Designing a minibinder against the phosphatase KdsC

The target is 3-deoxy-D-manno-octulosonate 8-phosphate phosphatase KdsC, from Betaproteobacteria.

Target sequence: MRKRSLIPEELQARAAKVKLLIMDVDGVLTDGRIFIRDNGEEIKSFHTLDGHGLKMLHAAGVRTAVITGRDAPSVAVRVQQLGISYYFKGIYDKLAAYGELLAQAGVAEDECAYIGDDVVDLPVMLRCGLSAAVPEAHWLVRKHAGYITQSGAGCGAVRELCELIMQAQGTLAAALESYVK

Starting binder sequence: QIVILTAEQAPRRLIAHLEAALQEMRDTGDDDEARRARLEEMLAYTQEVLRKELIRQAREKGLI

Computed backbone of the complex, before any changes:
Amino acid sequence: MRKRSLIPEELQARAAKVKLLIMDVDGVLTDGRIFIRDNGEEIKSFHTLDGHGLKMLHAAGVRTAVITGRDAPSVAVRVQQLGISYYFKGIYDKLAAYGELLAQAGVAEDECAYIGDDVVDLPVMLRCGLSAAVPEAHWLVRKHAGYITQSGAGCGAVRELCELIMQAQGTLAAALESYVK
Amino acid sequence: QIVILTAEQAPRRLIAHLEAALQEMRDTGDDDEARRARLEEMLAYTQEVLRKELIRQAREKGLI
């Protein structure tokens, strides 16, 4: 099945329905690089813009989830810092994990947004209500994404999607208002 | 509070949900064949995911 980028009206309609934002970590919340020390320790870099976007989104009533193929301690720390509602780790088959996540969150597929970067994300992206890709994503992922962020992976892409959802739901202005008085 | 699930736990819990949904259909006489077929297909798929995960874990531990 082929997905095309959504026109603005359809994008807004799908974003308005979102109750759960699902994210990959590597290549979405991070830029996809993993620094590996000689002792095998992995170091990941997360962006503060994305962090604040997720906090605002959660305060606006949209829950957040991570489905990741890795089980990295740094991700567990970041997930806790951000108040992520669902953290599915060590997952090699994202479609089965997505099925359980829908059941746990009590949401329909059209109430989910998913932002990904690689082909392992496609089974979920093809089924969810709002599929997004970072600009650095695999070409096939970009081809099937309903929305491609302008901001880069680990560099505001998730923040951009959070604000798109909040704008469509009419909650963005209220979230920002206190900062511009 | 965060809900944390692993590669084994996620498919196990989904299998339980799918089995419960299929049992509810039997109990209530729901004859929606398309829904039953979708649930059965996802159940079979998820059972295979769990089987593969258990094999992967056994190989990591040197048991097979």
């Amino acid at each position: 099945m082929r997905k095309r980028s959504l026109i603005p009206e359809e994008l807004q309609a799908r974003a308005a329905k979102v109750k759960l934002l699902i994210m990959d970590v590597d290549g979405v919340l991070t830029d996809g690089r993993i620094f590996i020390r000689d002792n095998g320790e992995e170091i990941k870099s997360f962006h503060t813009l994305d962090g604040h976007g997720l906090k605002m989104l959660h305060a606006a009533g949209v829950r957040t989830a991570v489905i990741t193929g890795r089980d990295a301690p740094s991700v567990a720390v970041r997930v806790q810092q951000l108040g992520i509602s669902y953290y599915f780790k060590g997952i090699y088959d994202k479609l089965a994990a997505y099925g359980e996540l829908l059941a746990q969150a009590g949401v329909a597929e059209d109430e989910c947004a998913y932002i990904g970067d690689d082909v392992v994300d496609l089974p979920v992206m093809l089924r969810c209500g709002l599929s997004a890709a970072v600009p650095e994503a695999h070409w096939l992922v970009r081809k099937h994404a309903g929305y491609i962020t302008q901001s880069g992976a680990g560099c505001g892409a998730v923040r951009e999607l959070c604000e798109l959802i909040m704008q469509a739901q009419g909650t963005l202005a209220a979230a920002l208002e206190s900062y511009v008085k | 509070q965060i809900v944390i699930l692993t590669a084994e736990q996620a498919p196990r819990r989904l299998i339980a949900h799918l089995e419960a949904a299929l049992q509810e259909m039997r109990d209530t006489g729901d004859d929606d064949e398309a829904r039953r077929a979708r649930l059965e297909e996802m159940l079979a798929y998820t059972q295979e995911v769990l089987r593969k995960e258990l094999i992967r874990q056994a190989r990591e531990k040197g048991l097979i």

Every structure and binding outcome here comes from computation, and none has been measured.

Does L5P/A7N/K52L reduce binding to the target? Yes, predicted binding falls sharply, and the starting design remains the running best. In that design, binder Leu5 sits in a strand, hydrogen bonds through its backbone to target Tyr87 and Lys89, and rests against target Phe88 and Glu100. Binder Ala7 in the first helix and Lys52 in the second only graze the target. The candidate cannot be placed reliably, so its contacts are unknown. Proline lacks the backbone NH used in strand pairing, which makes L5P a plausible cause, but the substitutions are not tested separately.

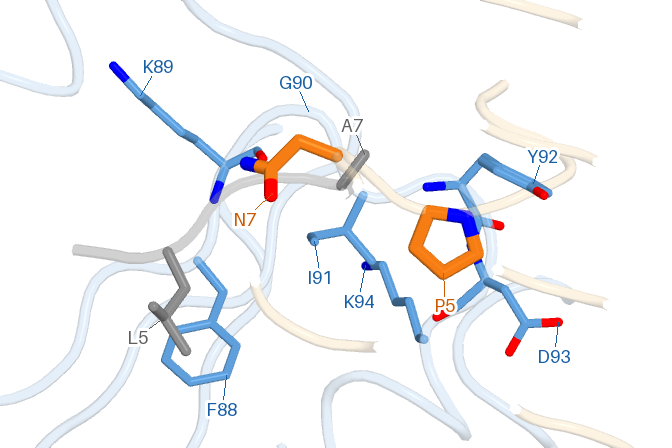
L5P and A7N are overlaid on the earlier design's pose near target Phe88 through Lys94, with old side chains in gray, new ones in orange and target residues in blue. These views use one predicted model apiece and draw its polar contacts as dashes; some don't hold up in repeat predictions, and the text doesn't count them.

Might L5M make this a weaker binder? Not weaker; it is predicted to be stronger, in fact. Binder Met5 keeps the backbone hydrogen bonds to target Tyr87 and Lys89 and still lies against target Phe88, while leucine's contact with target Glu100 drops away. The flexible, unbranched methionine may fit the aromatic ring more comfortably, although no new contact accounts for the gain. L5M is carried forward in the running best.

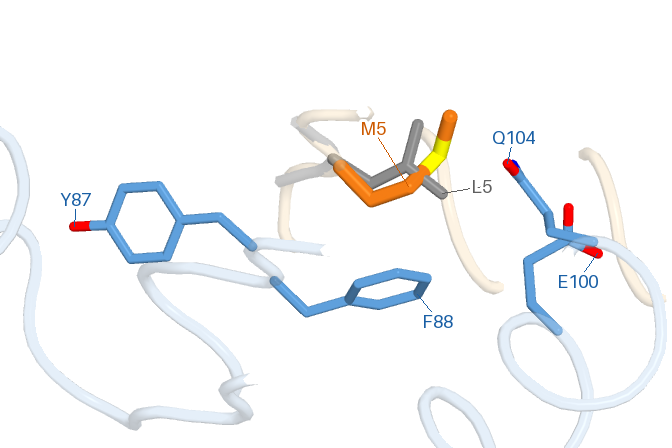
L5M is shown with target Tyr87, Phe88, Glu100 and Gln104.

Is V3T positive, negative or null for affinity? Negative, according to the prediction, so the binder keeps Val3. This strand residue pairs its backbone with target Ser85 and Tyr87 and leans its side chain on target Tyr86. Threonine does the same, so the contacts alone do not explain the loss. It has nearly the shape of valine but replaces a methyl group with a hydroxyl, which may be a poorer partner for the tyrosine ring.

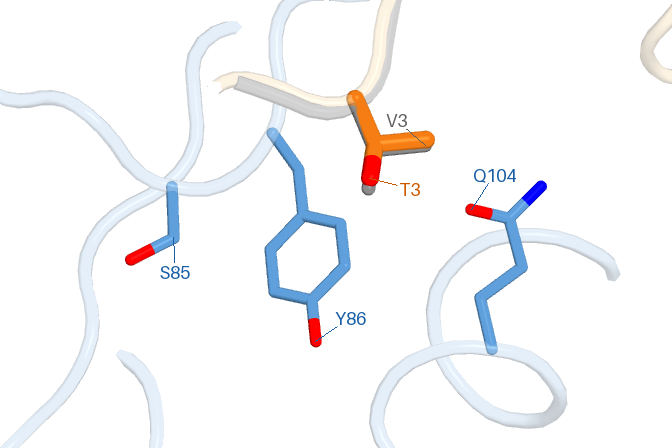
V3T is shown with target Ser85, Tyr86 and Gln104.

Would you expect V3M to loosen this binder's hold on the target? Yes, the modelled hold loosens, and the running best stands. Binder Met3 preserves the strand pairing and the contact with target Tyr86, and it also reaches target Gln104. Elsewhere, binder Ala10 loses its contact with target Glu100. Methionine is nonpolar, so that property alone seems insufficient here. Valine's branch at the beta carbon, which favors a strand conformation, may matter too.

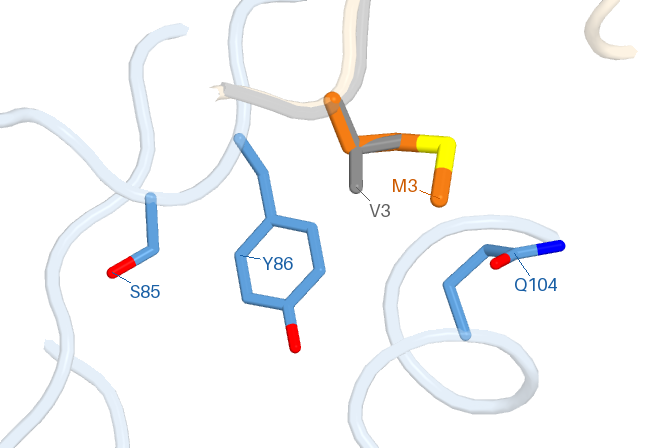
V3M appears beside target Ser85, Tyr86 and Gln104.

What is the expected binding outcome of L14I relative to the running best? Binding is likely to be severely impaired, and the substitution is set aside. Binder Leu14, in the first helix, nestles against Ala96, Gly99 and Glu100 of a target helix and has a backbone hydrogen bond with that glutamate. With isoleucine, no dependable bound arrangement emerges. The two side chains are equal in size, so shape is the likely issue: branching next to the backbone may crowd the place where the helices meet.

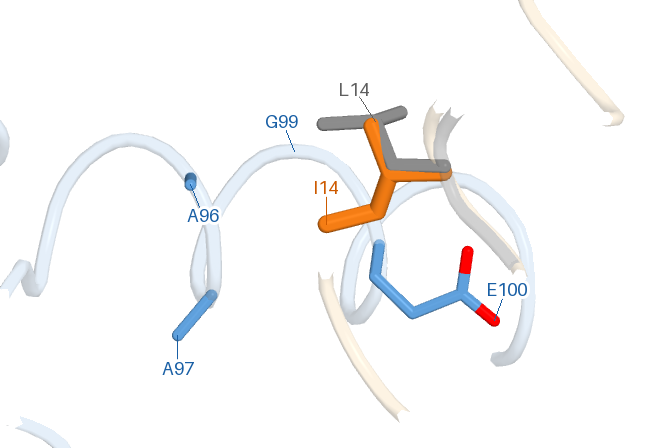
L14I is overlaid on the earlier design's pose near target Ala96, Ala97, Gly99 and Glu100.

Is the V3W candidate expected to keep, gain or lose binding? It is expected to lose binding, and Val3 stays in the binder. Tryptophan retains the backbone bonds to target Ser85 and Tyr87 and the packing against target Tyr86. Like methionine, it adds a contact with target Gln104 while binder Ala10 parts from target Glu100. The shared pattern suggests that a large side chain here nudges the binder out of its preferred seating.

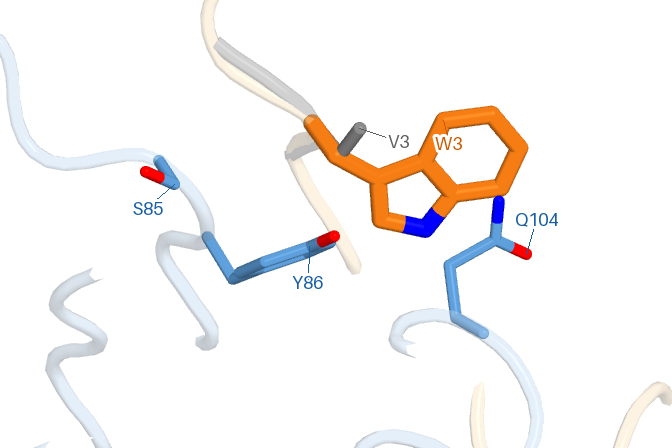
V3W is drawn with target Ser85, Tyr86 and Gln104.

Does I4Q reduce binding to the target? Yes, it greatly reduces predicted binding and is not kept. Ile4, in the binder's strand, lies against both Tyr87 and Lys89 of the target. Glutamine touches the tyrosine but no longer the lysine, and the contact between binder Ala10 and target Glu100 also disappears. Lysine has a long hydrocarbon stem beneath its charge, and isoleucine probably covers that stem better than a flexible, polar side chain can.

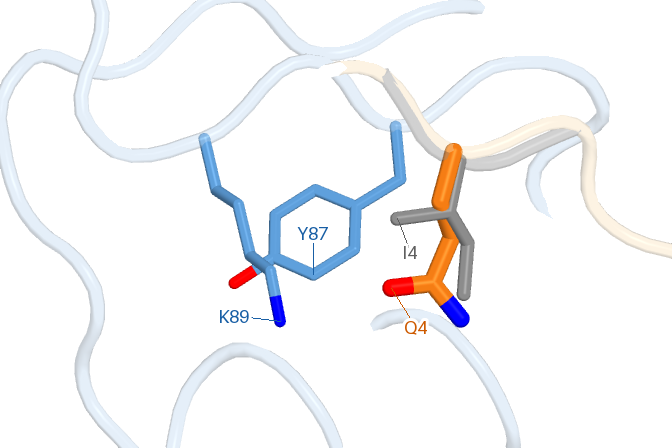
I4Q is shown with target Tyr87 and Lys89.

Could M5D/T6K/L14H make this a weaker binder? Yes, a far weaker one by prediction, so none of these substitutions is retained. In the running best, binder Met5 covers target Phe88, binder Thr6 sits in a loop brushing target Lys89 and Ile91, and binder Leu14 meets the target helix. The candidate has no trustworthy placement to compare with this. Aspartate would put a charge beside an aromatic ring, lysine could repel target Lys89, and histidine would make the helix contact more polar. Any of these might contribute.

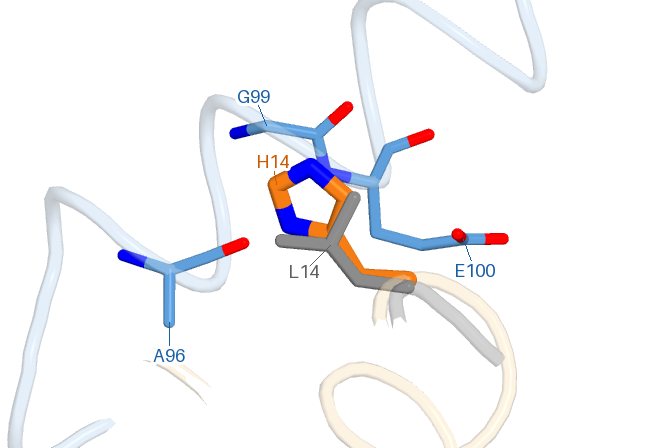
L14H is overlaid on the earlier design's pose near target Ala96, Gly99 and Glu100.

Should R56E be rated positive, negative or null for affinity? Negative is the computed answer, and the binder keeps Arg56. From the second helix, this arginine lies against Tyr92 in a target loop, whereas glutamate finds no lasting contact with the target. Arginine's long side chain and flat, positively charged tip suit an aromatic ring, and the shorter, negative glutamate probably cannot replace that interaction.

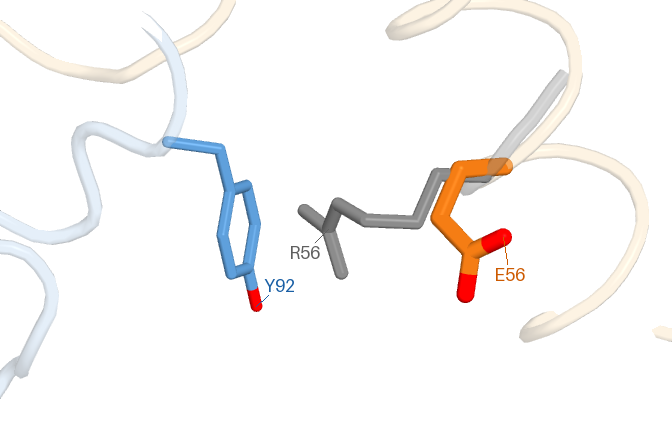
R56E is shown with target Tyr92.

Would you expect L14Y to loosen the binder's hold? No, it tightens the predicted hold, and this candidate becomes the running best. Binder Tyr14 keeps leucine's packing against target Gly99 and Glu100, along with the backbone hydrogen bond to the latter. It gives up target Ala96, and binder Ala10 loses touch with target Glu100, so the contacts offer no clear reason for the gain. Perhaps a flat ring lies well over the surface that glycine leaves open. Tyrosine also resembles leucine, and differs from isoleucine, in having no branch at the beta carbon.

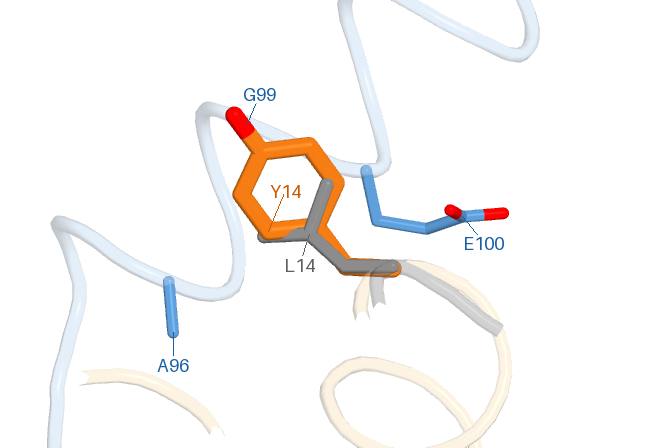
L14Y appears with target Ala96, Gly99 and Glu100.

How is I2P expected to bind relative to the running best? It is likely to be comparable, and the running best is unchanged. Binder Ile2, in the loop before the strand, touches target Val79 and Gln80, while proline touches only Val79. Binder Ile4 also loses its packing against target Tyr87. Neither lost contact appears essential in this setting.

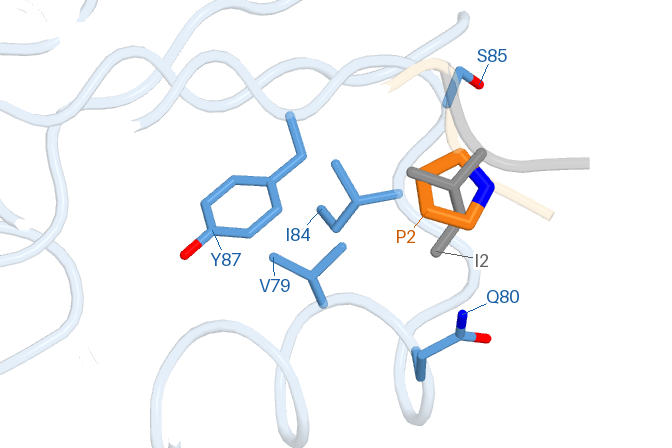
I2P is shown with target Val79, Gln80, Ile84, Ser85 and Tyr87.

Will the T6Y candidate keep, gain or lose binding? It is predicted to lose binding, so Thr6 remains in the binder. Threonine only skims target Lys89 and Ile91 from its loop, whereas tyrosine settles against target Asp71 and Lys89. Binder Ala7 gains a backbone hydrogen bond with target Lys89, and binder Ala10 and Tyr14 pick up target Ala97 and Ala96, respectively. However, binder Ile4 comes away from target Lys89. That loss, also seen with I4Q, may outweigh everything added.

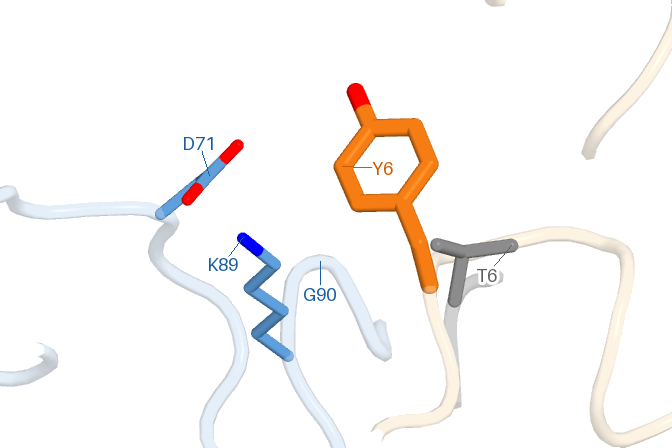
T6Y is drawn with target Asp71, Lys89 and Gly90.

Does I2P/P11A/R13S reduce binding to the target? No, it increases predicted binding, and all three substitutions join the running best. Binder Pro2 again holds target Val79 and lets go of Gln80. Position 11, in the binder's first helix, makes no persistent target contact as either proline or alanine. Binder Ser13 replaces arginine's salt bridge to target Glu100 with a hydrogen bond and stays packed against it. Meanwhile, binder Met5 gains contact with target Glu100, and binder Ala7 with target Ile91. Since I2P alone makes little difference, the helix substitutions may let the binder settle more closely, but neither can be credited individually.

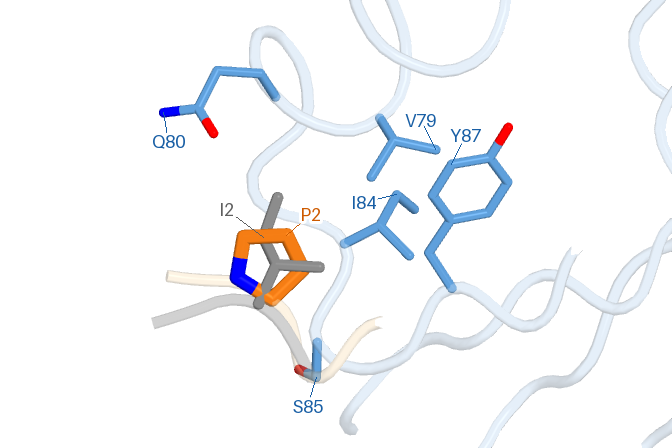
I2P appears beside target Val79, Gln80, Ile84, Ser85 and Tyr87.

Might M5F/A10L/S13L make this a weaker binder? Yes, it is modelled as much weaker, and the candidate is dropped. Binder Met5 and Ala10 both fit against target Phe88 and Glu100, and binder Ser13 hydrogen bonds to the same glutamate. Every replacement is bulkier, and leucine has no hydroxyl to stand in for serine's. Overcrowding is a reasonable guess, but the candidate yields no convincing complex in which to check it, and the separate effects are unknown.

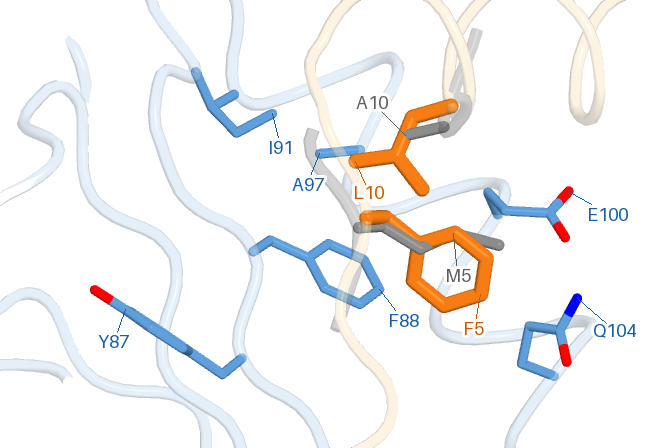
M5F and A10L are overlaid on the earlier design's pose near target Tyr87, Phe88, Ile91, Ala97, Glu100 and Gln104.

Is I4T positive, negative or null for predicted affinity? Null, most likely, and the running best keeps Ile4. Binder Thr4 gives up isoleucine's contact with target Tyr87 but stays against target Lys89, the reverse of what glutamine does. Threonine shares isoleucine's beta branch, which suggests that some polarity is acceptable here if the shape and the lysine contact survive.

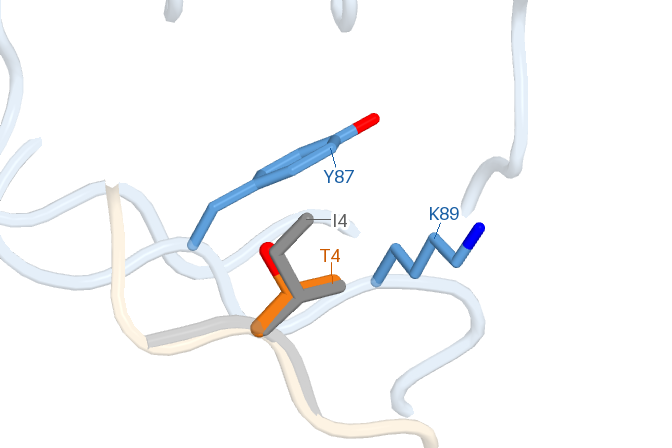
I4T is shown with target Tyr87 and Lys89.

Would you expect I4N to loosen the hold on the target? Yes, the computed hold loosens greatly, and the substitution is discarded. Binder Asn4 keeps isoleucine's contact with target Tyr87 and loses the one with target Lys89. Asparagine and threonine are both polar and similar in size, so their different outcomes strengthen the inference that beta branching and packing against the lysine are what count.

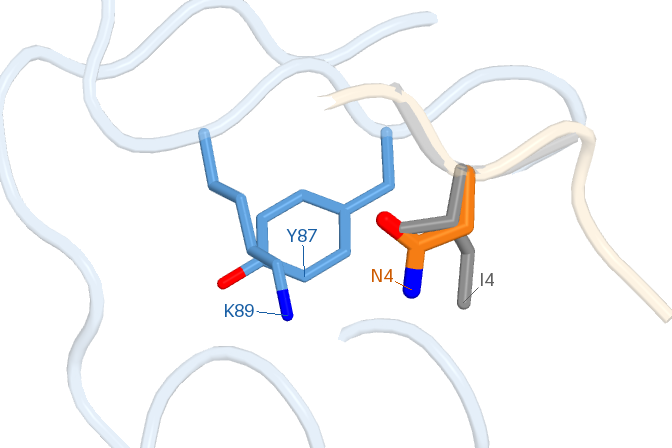
I4N is drawn with target Tyr87 and Lys89.

What binding outcome is expected for V3A relative to the running best? Binding is likely to be impaired, so the binder retains Val3. Alanine keeps the backbone bonds to target Ser85 and Tyr87 and still touches target Tyr86, leaving no lost contact to explain the result. Its lone methyl group probably covers less of the ring, and alanine favors strands less than valine does.

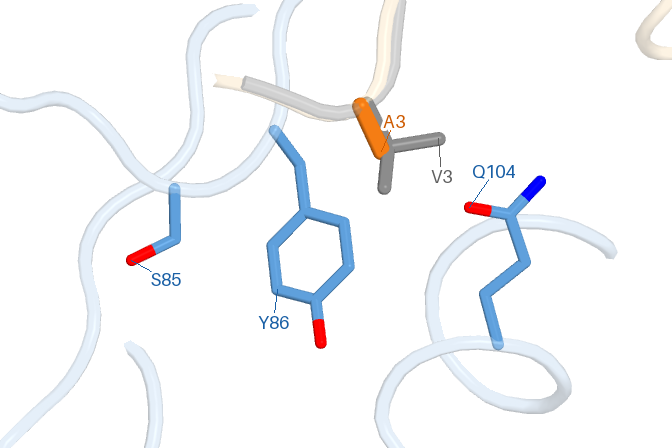
V3A is shown with target Ser85, Tyr86 and Gln104.

The best design overall carries I2P/L5M/P11A/R13S/L14Y. It is predicted to bind far better than the starting design, and its interface is modelled with confidence.

Final binder sequence: QPVIMTAEQAARSYIAHLEAALQEMRDTGDDDEARRARLEEMLAYTQEVLRKELIRQAREKGLI

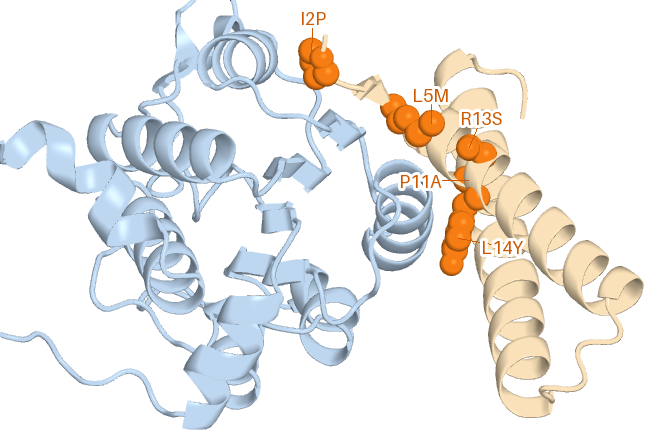
The whole final complex is shown with the target in pale blue, the binder in pale orange and the side chains that differ from the start as orange spheres.

The predictions favor a binder whose strand, at positions 3 to 5, pairs with the backbone of target Ser85, Tyr87 and Lys89. Binder position 3 does best with compact, nonpolar valine against target Tyr86, ahead of the smaller, larger and more polar alternatives tried. Position 4 favors a beta-branched side chain, isoleucine or threonine, that stays against target Lys89. Position 5 favors methionine over leucine beside target Phe88.

In the binder's first helix, the predictions favor tyrosine at position 14, which in the final complex lies against target Ala96, Gly99 and Glu100. Small binder residues Ala7, Ala10 and Ser13 fit nearby, though their individual contributions are untested. In the second helix, binder Arg56 is preferred to glutamate beside target Tyr92. Binder His17 meets target Glu100 and Ala103, and binder Met42, Tyr45 and Val49 together cover target Asp93, Leu95 and Ala96, but no candidate varies these positions.

The predictions argue against glutamine or asparagine at binder position 4, tyrosine at position 6 and isoleucine at position 14. On the weaker evidence of combined substitutions, they also discourage proline or aspartate at position 5 and added bulk at positions 5, 10 and 13 together. Overall, they favor preserving the close fit of the strand and first helix over reaching for extra contacts.